# Designing a minibinder for a Nocardia IPT/TIG domain

The target is an IPT/TIG domain-containing protein from Nocardia, possibly just one domain of it.

Target sequence: MAPVLTSLSPASGPATTFSSVVITGSGFSNVGPLSVFFGTKATTFTIDSDTQITAISPTGTGTVQVTVKAELDGTSNGLPFTYV

Starting minibinder: MSEEDFLYLMFKAFVDNENALKLNAQQFLDSVKKGGIRQAYTNHLSAIKEDLSEKEIKEMKKYVDENEKELSEKFKKMSAEEIMKIVKERKNQ

The predicted pose of the binder on its target:
């Protein structure tokens, strides 16, 4: 089963610097390799638990979809993240 | 491959932005604490692989595979500031 995302905290962040974003959802543990994307940009992250990932938002513009891709189980729904 | 070579390859993409370097190094170290070096390496590779050759990626994976226990234990005790120092010093070589 693909991961499911329920919320981002925060759902916005600076366009010109990096910041920490907590992703809440399910299906993050005991799966194959994961990747976290802010739009098309892959980021560095930690799997905190089956229901929480802490990721680093990259720089960007506008509003992008945050997704989590499990190589063996597929890509999650998106959640919007807005660069300010 | 040395530990310093490995760390430089992991973080050279961020070396010119101190905020980015610190946050990404800390995130990597937190990942090692949660799941060990293999998981931490795998979780961070997609963020950096566009700045690496396939040969470098293969050598890094081999280094992780050959030294998994030692690196996991060592990086649990390392700080983001130590990583930043190593990476900045290697940039200047």
């Amino acid at each position: 089963m693909a991961p499911v995302l329920t919320s981002l905290s925060p759902a916005s962040g600076p366009a010109t610097t990096f910041s920490s974003v907590v992703i809440t959802g399910s299906g993050f543990s005991n799966v194959g390799p994961l990747s976290v994307f802010f739009g098309t940009k892959a980021t560095t992250f930690t799997i905190d638990s089956d229901t929480q990932i802490t990721a680093i938002s990259p720089t960007g513009t506008g509003t992008v979809q945050v997704t989590v891709k499990a190589e063996l189980d597929g890509t999650s729904n998106g959640l919007p993240f807005t660069y300010v | 491959m040395s530990e310093e070579d490995f760390l430089y390859l992991m973080f050279k993409a961020f070396v010119d932005n101190e905020n980015a370097l610190k946050l990404n190094a800390q995130q990597f170290l937190d990942s090692v604490k949660k799941g060990g070096i293999r998981q931490a390496y795998t979780n961070h590779l997609s963020a950096i692989k566009e700045d690496l050759s396939e040969k470098e990626i293969k050598e890094m994976k081999k280094y992780v595979d050959e030294n998994e226990k030692e690196l996991s234990e060592k990086f649990k005790k390392m700080s983001a500031e130590e990583i930043m120092k190593i990476v900045k010093e290697r940039k200047n070589q």

All structures and binding outcomes here are computed predictions rather than measurements.

## Helix 2 and helix 3

The first candidate is Q27I, in the binder's helix 2, where Q27 lies against target T44, F45, T54 and I56 and hydrogen-bonds to T46 through both side chain and backbone. The result is expected to be a stronger binder, and the mutation is kept. I27 retains the backbone bond and touches target T44, F45 and I56, while binder K34 gains a salt bridge to target D48. A shorter, branched side chain may fit these strands better.

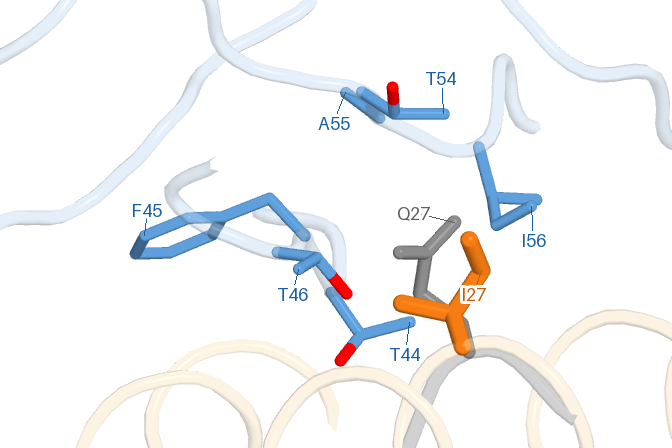
Q27I near target T44, F45, T46 and I56, with the old side chain gray, the new one orange and target residues blue. These views use one predicted model apiece and draw its polar contacts as dashes; some don't hold up in repeat predictions, and the text doesn't count them.

Next comes A20L, at a helix 2 alanine resting on target F18. A much weaker binder than the best design so far is expected. Leucine still touches F18, but binder N19 loses its hydrogen bond to that residue's backbone, and binder L23 leaves target S19. The extra bulk probably disturbs the fit against this target loop.

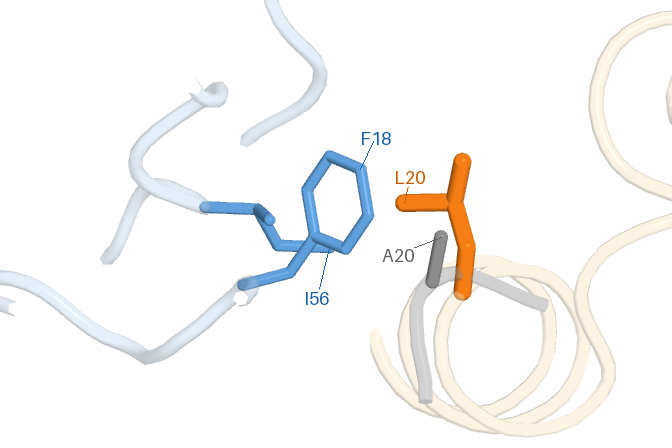
A20L beside target F18 and I56.

In helix 3, N43F replaces an asparagine that touches target F45 and hydrogen-bonds to its backbone. This candidate is expected to be a far weaker binder. The prediction gives no reliable placement on the target, so there are no new contacts to interpret; the ring may simply not fit.

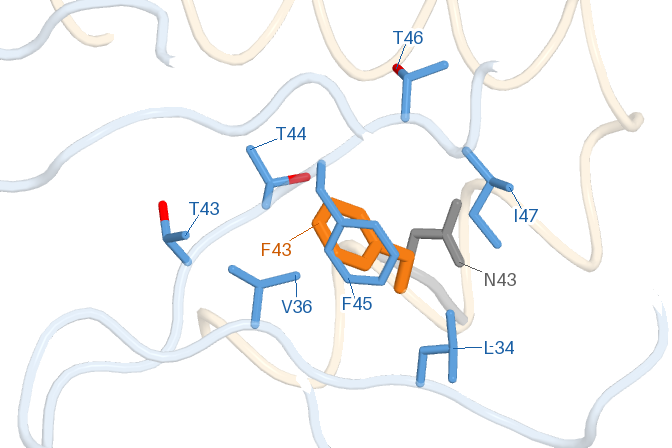
N43F overlaid on the earlier design's pose, near target L34, F45 and I47.

I27T changes the isoleucine lying on target T44, F45 and I56. Expected binding is about the same, and I27 stays. Threonine covers those residues, adds packing against T46 and keeps the backbone bond. Both side chains branch at the beta carbon, which suggests that compact shape matters more here than hydrophobicity.

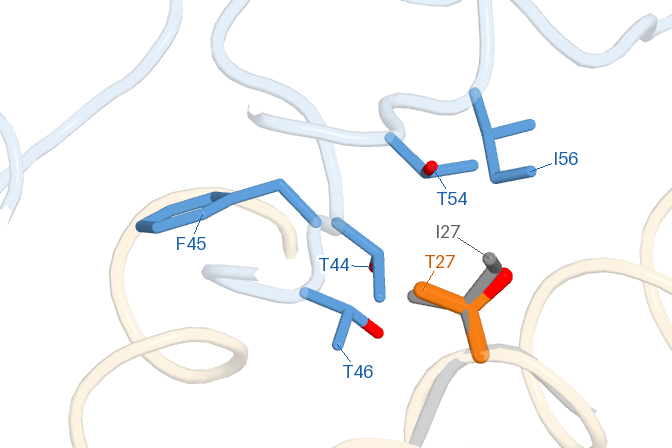
I27T among target T44, F45, T46 and I56.

One helical turn along, S31D alters a serine that hydrogen-bonds to target T46 and the F45 backbone. The expectation is a much weaker binder. Aspartate still bonds to T46, but the F45 bond disappears, as does the bond from binder I27's backbone to T46. A carboxylate normally cannot donate a hydrogen bond as a hydroxyl can, and burying its charge is likely costly.

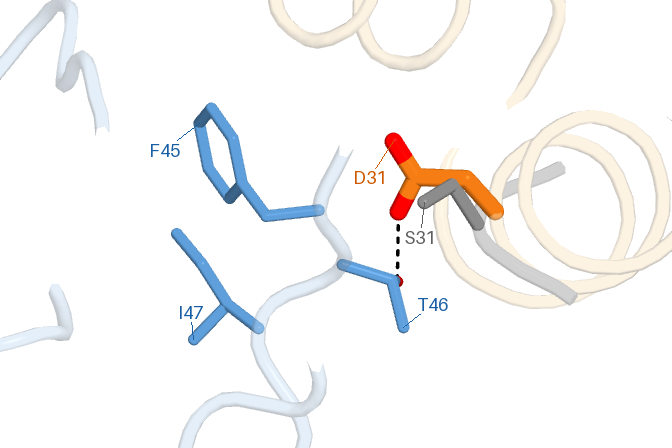
S31D next to target F45, T46 and I47.

## The binder loop beside target F18

F14L changes a binder loop residue that only grazes target F18. It is expected to be neither a stronger nor a weaker binder, and is not adopted. Leucine makes fuller contact with F18, but binder N19 loses its bond to the F18 backbone, so the effects may cancel.

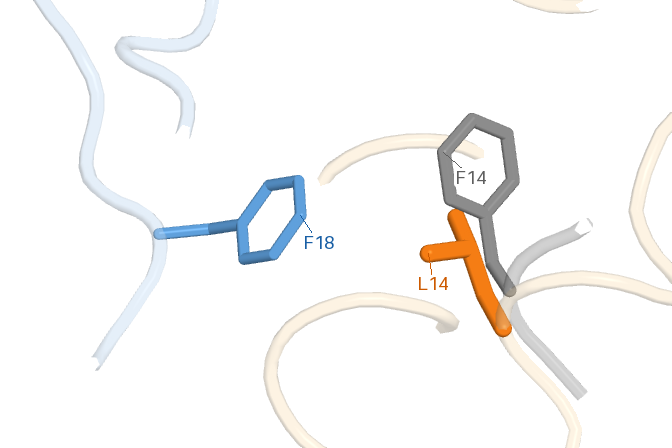
F14L beside target F18.

F14W puts a larger ring in place of the same phenylalanine at the edge of target F18. This is expected to be a stronger binder and becomes the best design so far. Tryptophan reaches both F18 and T44 on the target. Bridging them plausibly outweighs the hydrogen bonds lost by binder N43 and H44.

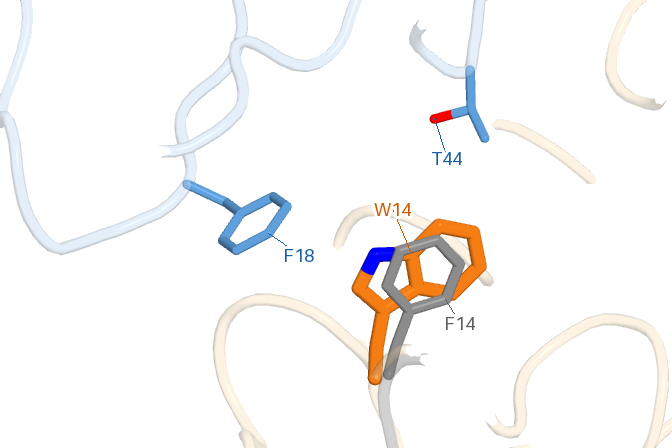
F14W with target F18 and T44.

W14N then swaps that bridge between target F18 and T44 for a small polar side chain. A weaker binder is expected, so W14 remains. Asparagine hardly reaches F18 and misses T44, supporting the idea that the indole's broad surface is what helps.

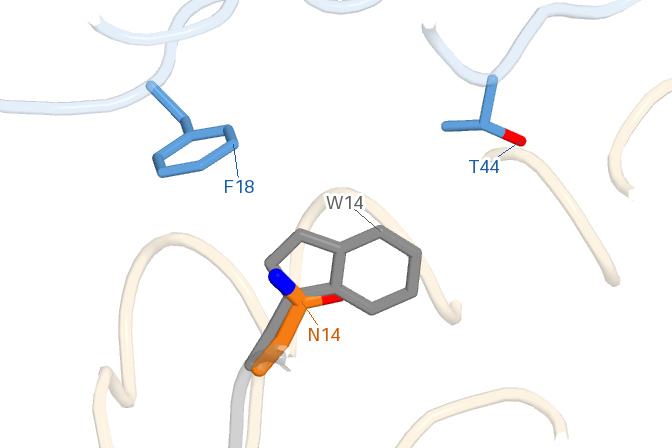
W14N with target F18 and T44.

## The helix faces along the target's loops and strands

A47Y enlarges a helix 3 alanine that sits against target T43 and T44. The candidate is expected to be a far weaker binder. Tyrosine keeps both contacts and adds target A42, while binder I27 stops packing against target T46. The contacts do not explain so large a drop, though crowding is possible.

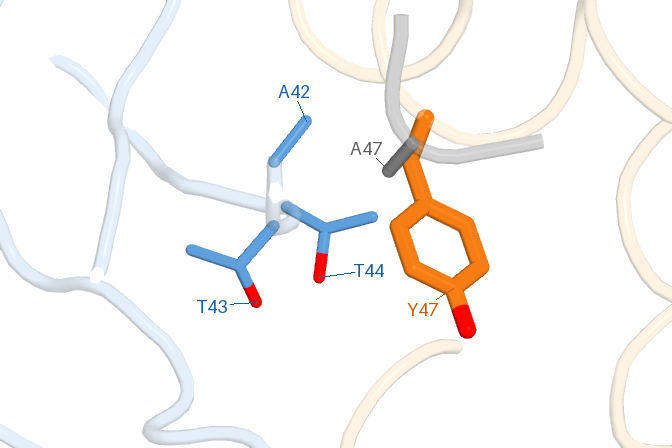
A47Y beside target A42, T43 and T44.

With A20I, the alanine resting on target F18 becomes beta-branched. Here a much weaker binder is expected. Isoleucine touches F18, but binder W14, N19 and L23 all lose their interactions with it. Taken with A20L, this suggests that alanine's small size lets its neighbors close around F18.

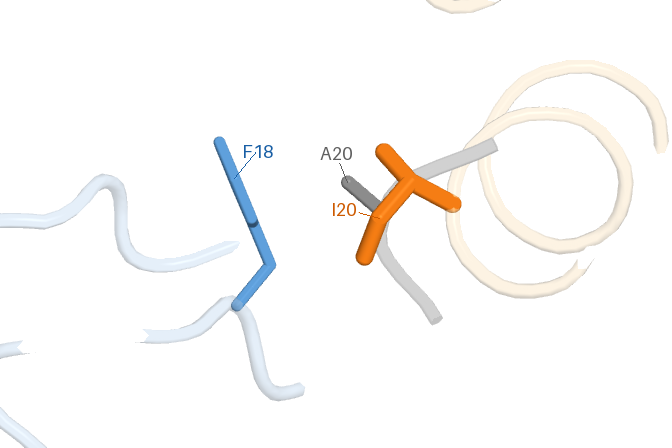
A20I against target F18.

D30T removes a negative charge from helix 2, where the aspartate touches target T46. It is expected to make a far weaker binder. Threonine still meets T46, but binder K34 loses its salt bridge to target D48, and binder I27 its backbone bond to T46. D30 may help orient K34, one turn away.

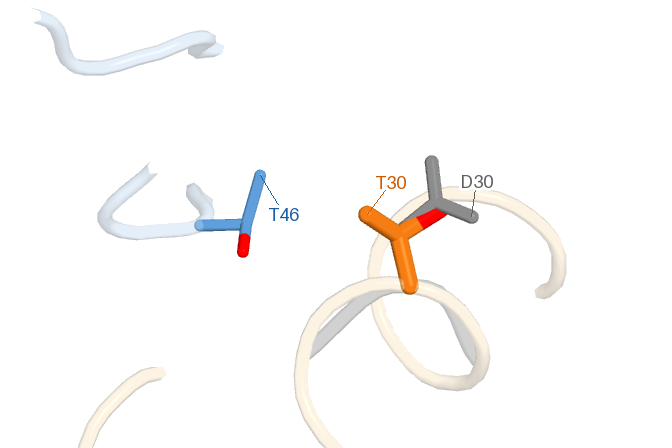
D30T beside target T46.

## Helix 3 at target T44 and F45

N43L puts a similarly sized hydrophobic residue in place of the asparagine, which at this stage only packs against target F45. The expected result is a much weaker binder. Leucine touches target L34, F45 and I47, yet binder I27 loses its backbone bond to target T46. Extra local packing may come at the cost of helix 2's position.

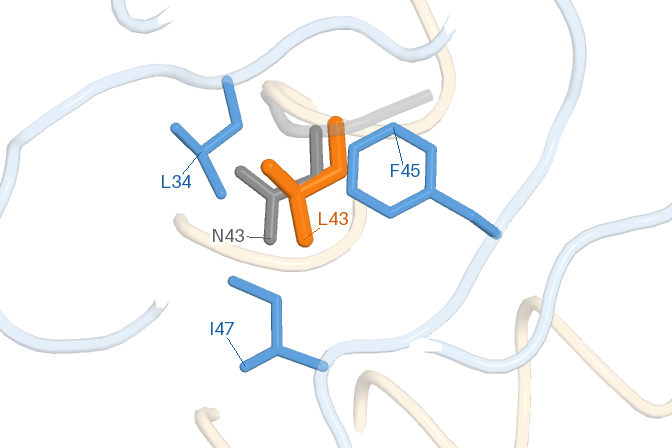
N43L among target L34, F45 and I47.

N43Y tries an aromatic ring with a hydroxyl at that same contact with target F45. This too is expected to be a far weaker binder. Tyrosine reaches target P33, L34, F45 and I47, but binder T42 leaves P33 and the I27 backbone bond is again lost. The ring probably shifts how the binder sits.

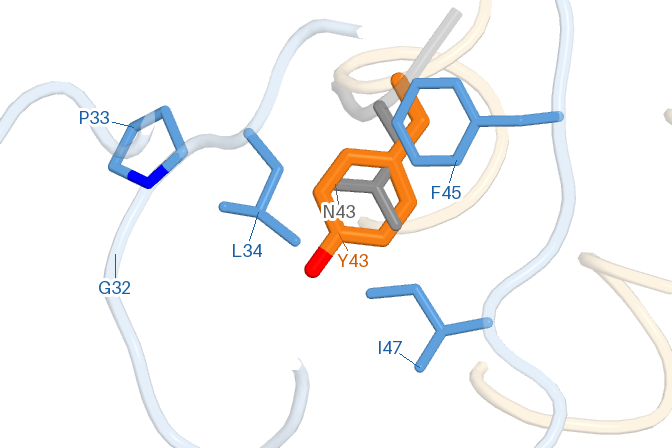
N43Y near target P33, L34, F45 and I47.

Next door, H44F replaces a histidine that lies against target T44 but has not hydrogen-bonded to it since F14W. A stronger binder is expected, and the mutation is carried forward. Phenylalanine keeps the T44 contact, and binder N43 regains its bond to the target F45 backbone. A nonpolar ring likely suits a spot where histidine's nitrogens have no partner on the target.

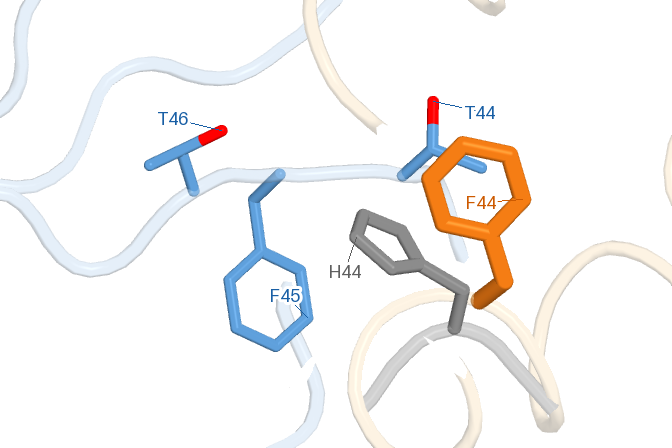
H44F beside target T44, F45 and T46.

On this background, N43W replaces the asparagine that both touches target F45 and bonds to its backbone. The candidate is expected to be a much weaker binder. No dependable complex is predicted, so its contacts are unknown. Since even leucine fares badly here, the position probably needs the amide's polarity as well as its modest size.

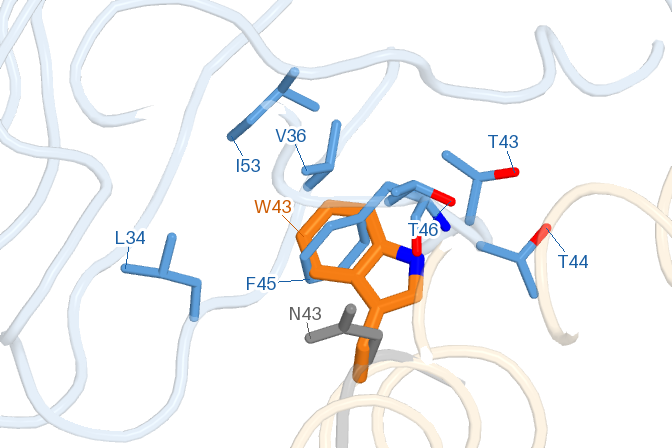
N43W overlaid on the earlier design's pose, near target L34, V36 and F45.

## The rim around target F18

N17W changes a binder loop asparagine that only brushes target F18. It is expected to be about as strong a binder as the best design so far, and is not kept. Tryptophan does settle against F18, but unlike W14 it reaches nothing else, which may be why it adds little.

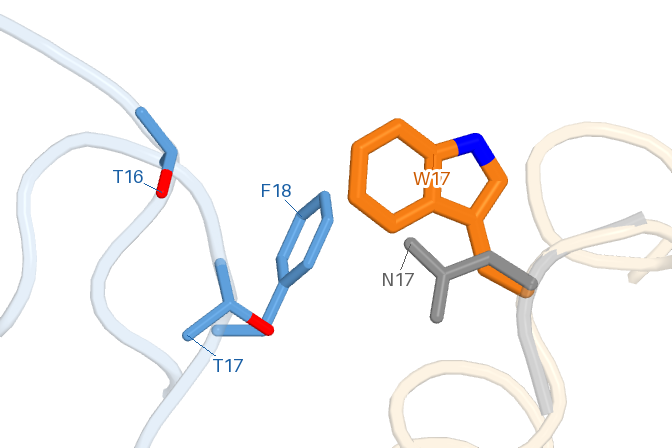
N17W near target T16, T17 and F18.

## The whole interface

The best design overall carries F14W, Q27I and H44F, and is expected to be a much stronger binder than the starting design.

Final sequence: MSEEDFLYLMFKAWVDNENALKLNAQIFLDSVKKGGIRQAYTNFLSAIKEDLSEKEIKEMKKYVDENEKELSEKFKKMSAEEIMKIVKERKNQ

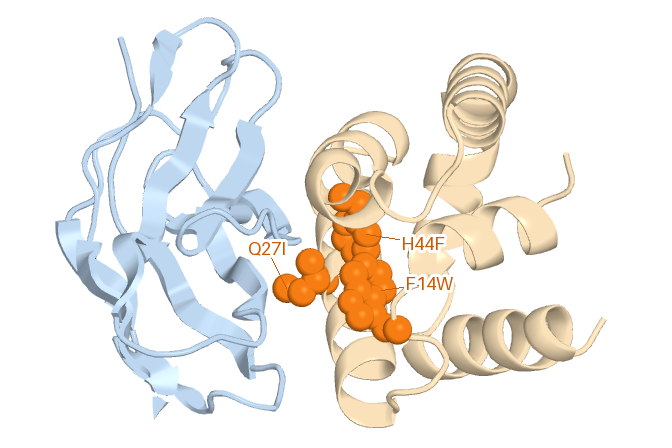
The final complex, with the target pale blue, the binder pale orange and the side chains from F14W, Q27I and H44F as orange spheres.

The predictions favor a binder that surrounds target F18 and follows the target's surface from T43 to D48. For packing, they favor tryptophan at binder position 14 to span target F18 and T44, a beta-branched isoleucine or threonine at 27, and phenylalanine at 44. Alanine is preferred at binder positions 20 and 47, where the helices meet target loops.

On the polar side, they favor binder S31 and N43 bonding to the target F45 backbone, and binder D30 beside K34, which pairs with target D48. The bond from binder position 27's backbone to target T46 looks worth protecting, since every candidate seen to lose it is predicted to bind far more weakly. They disfavor bulk at binder positions 20 and 47, threonine at 30, aspartate at 31, and leucine or aromatic residues at 43, even when the new side chain touches more of the target.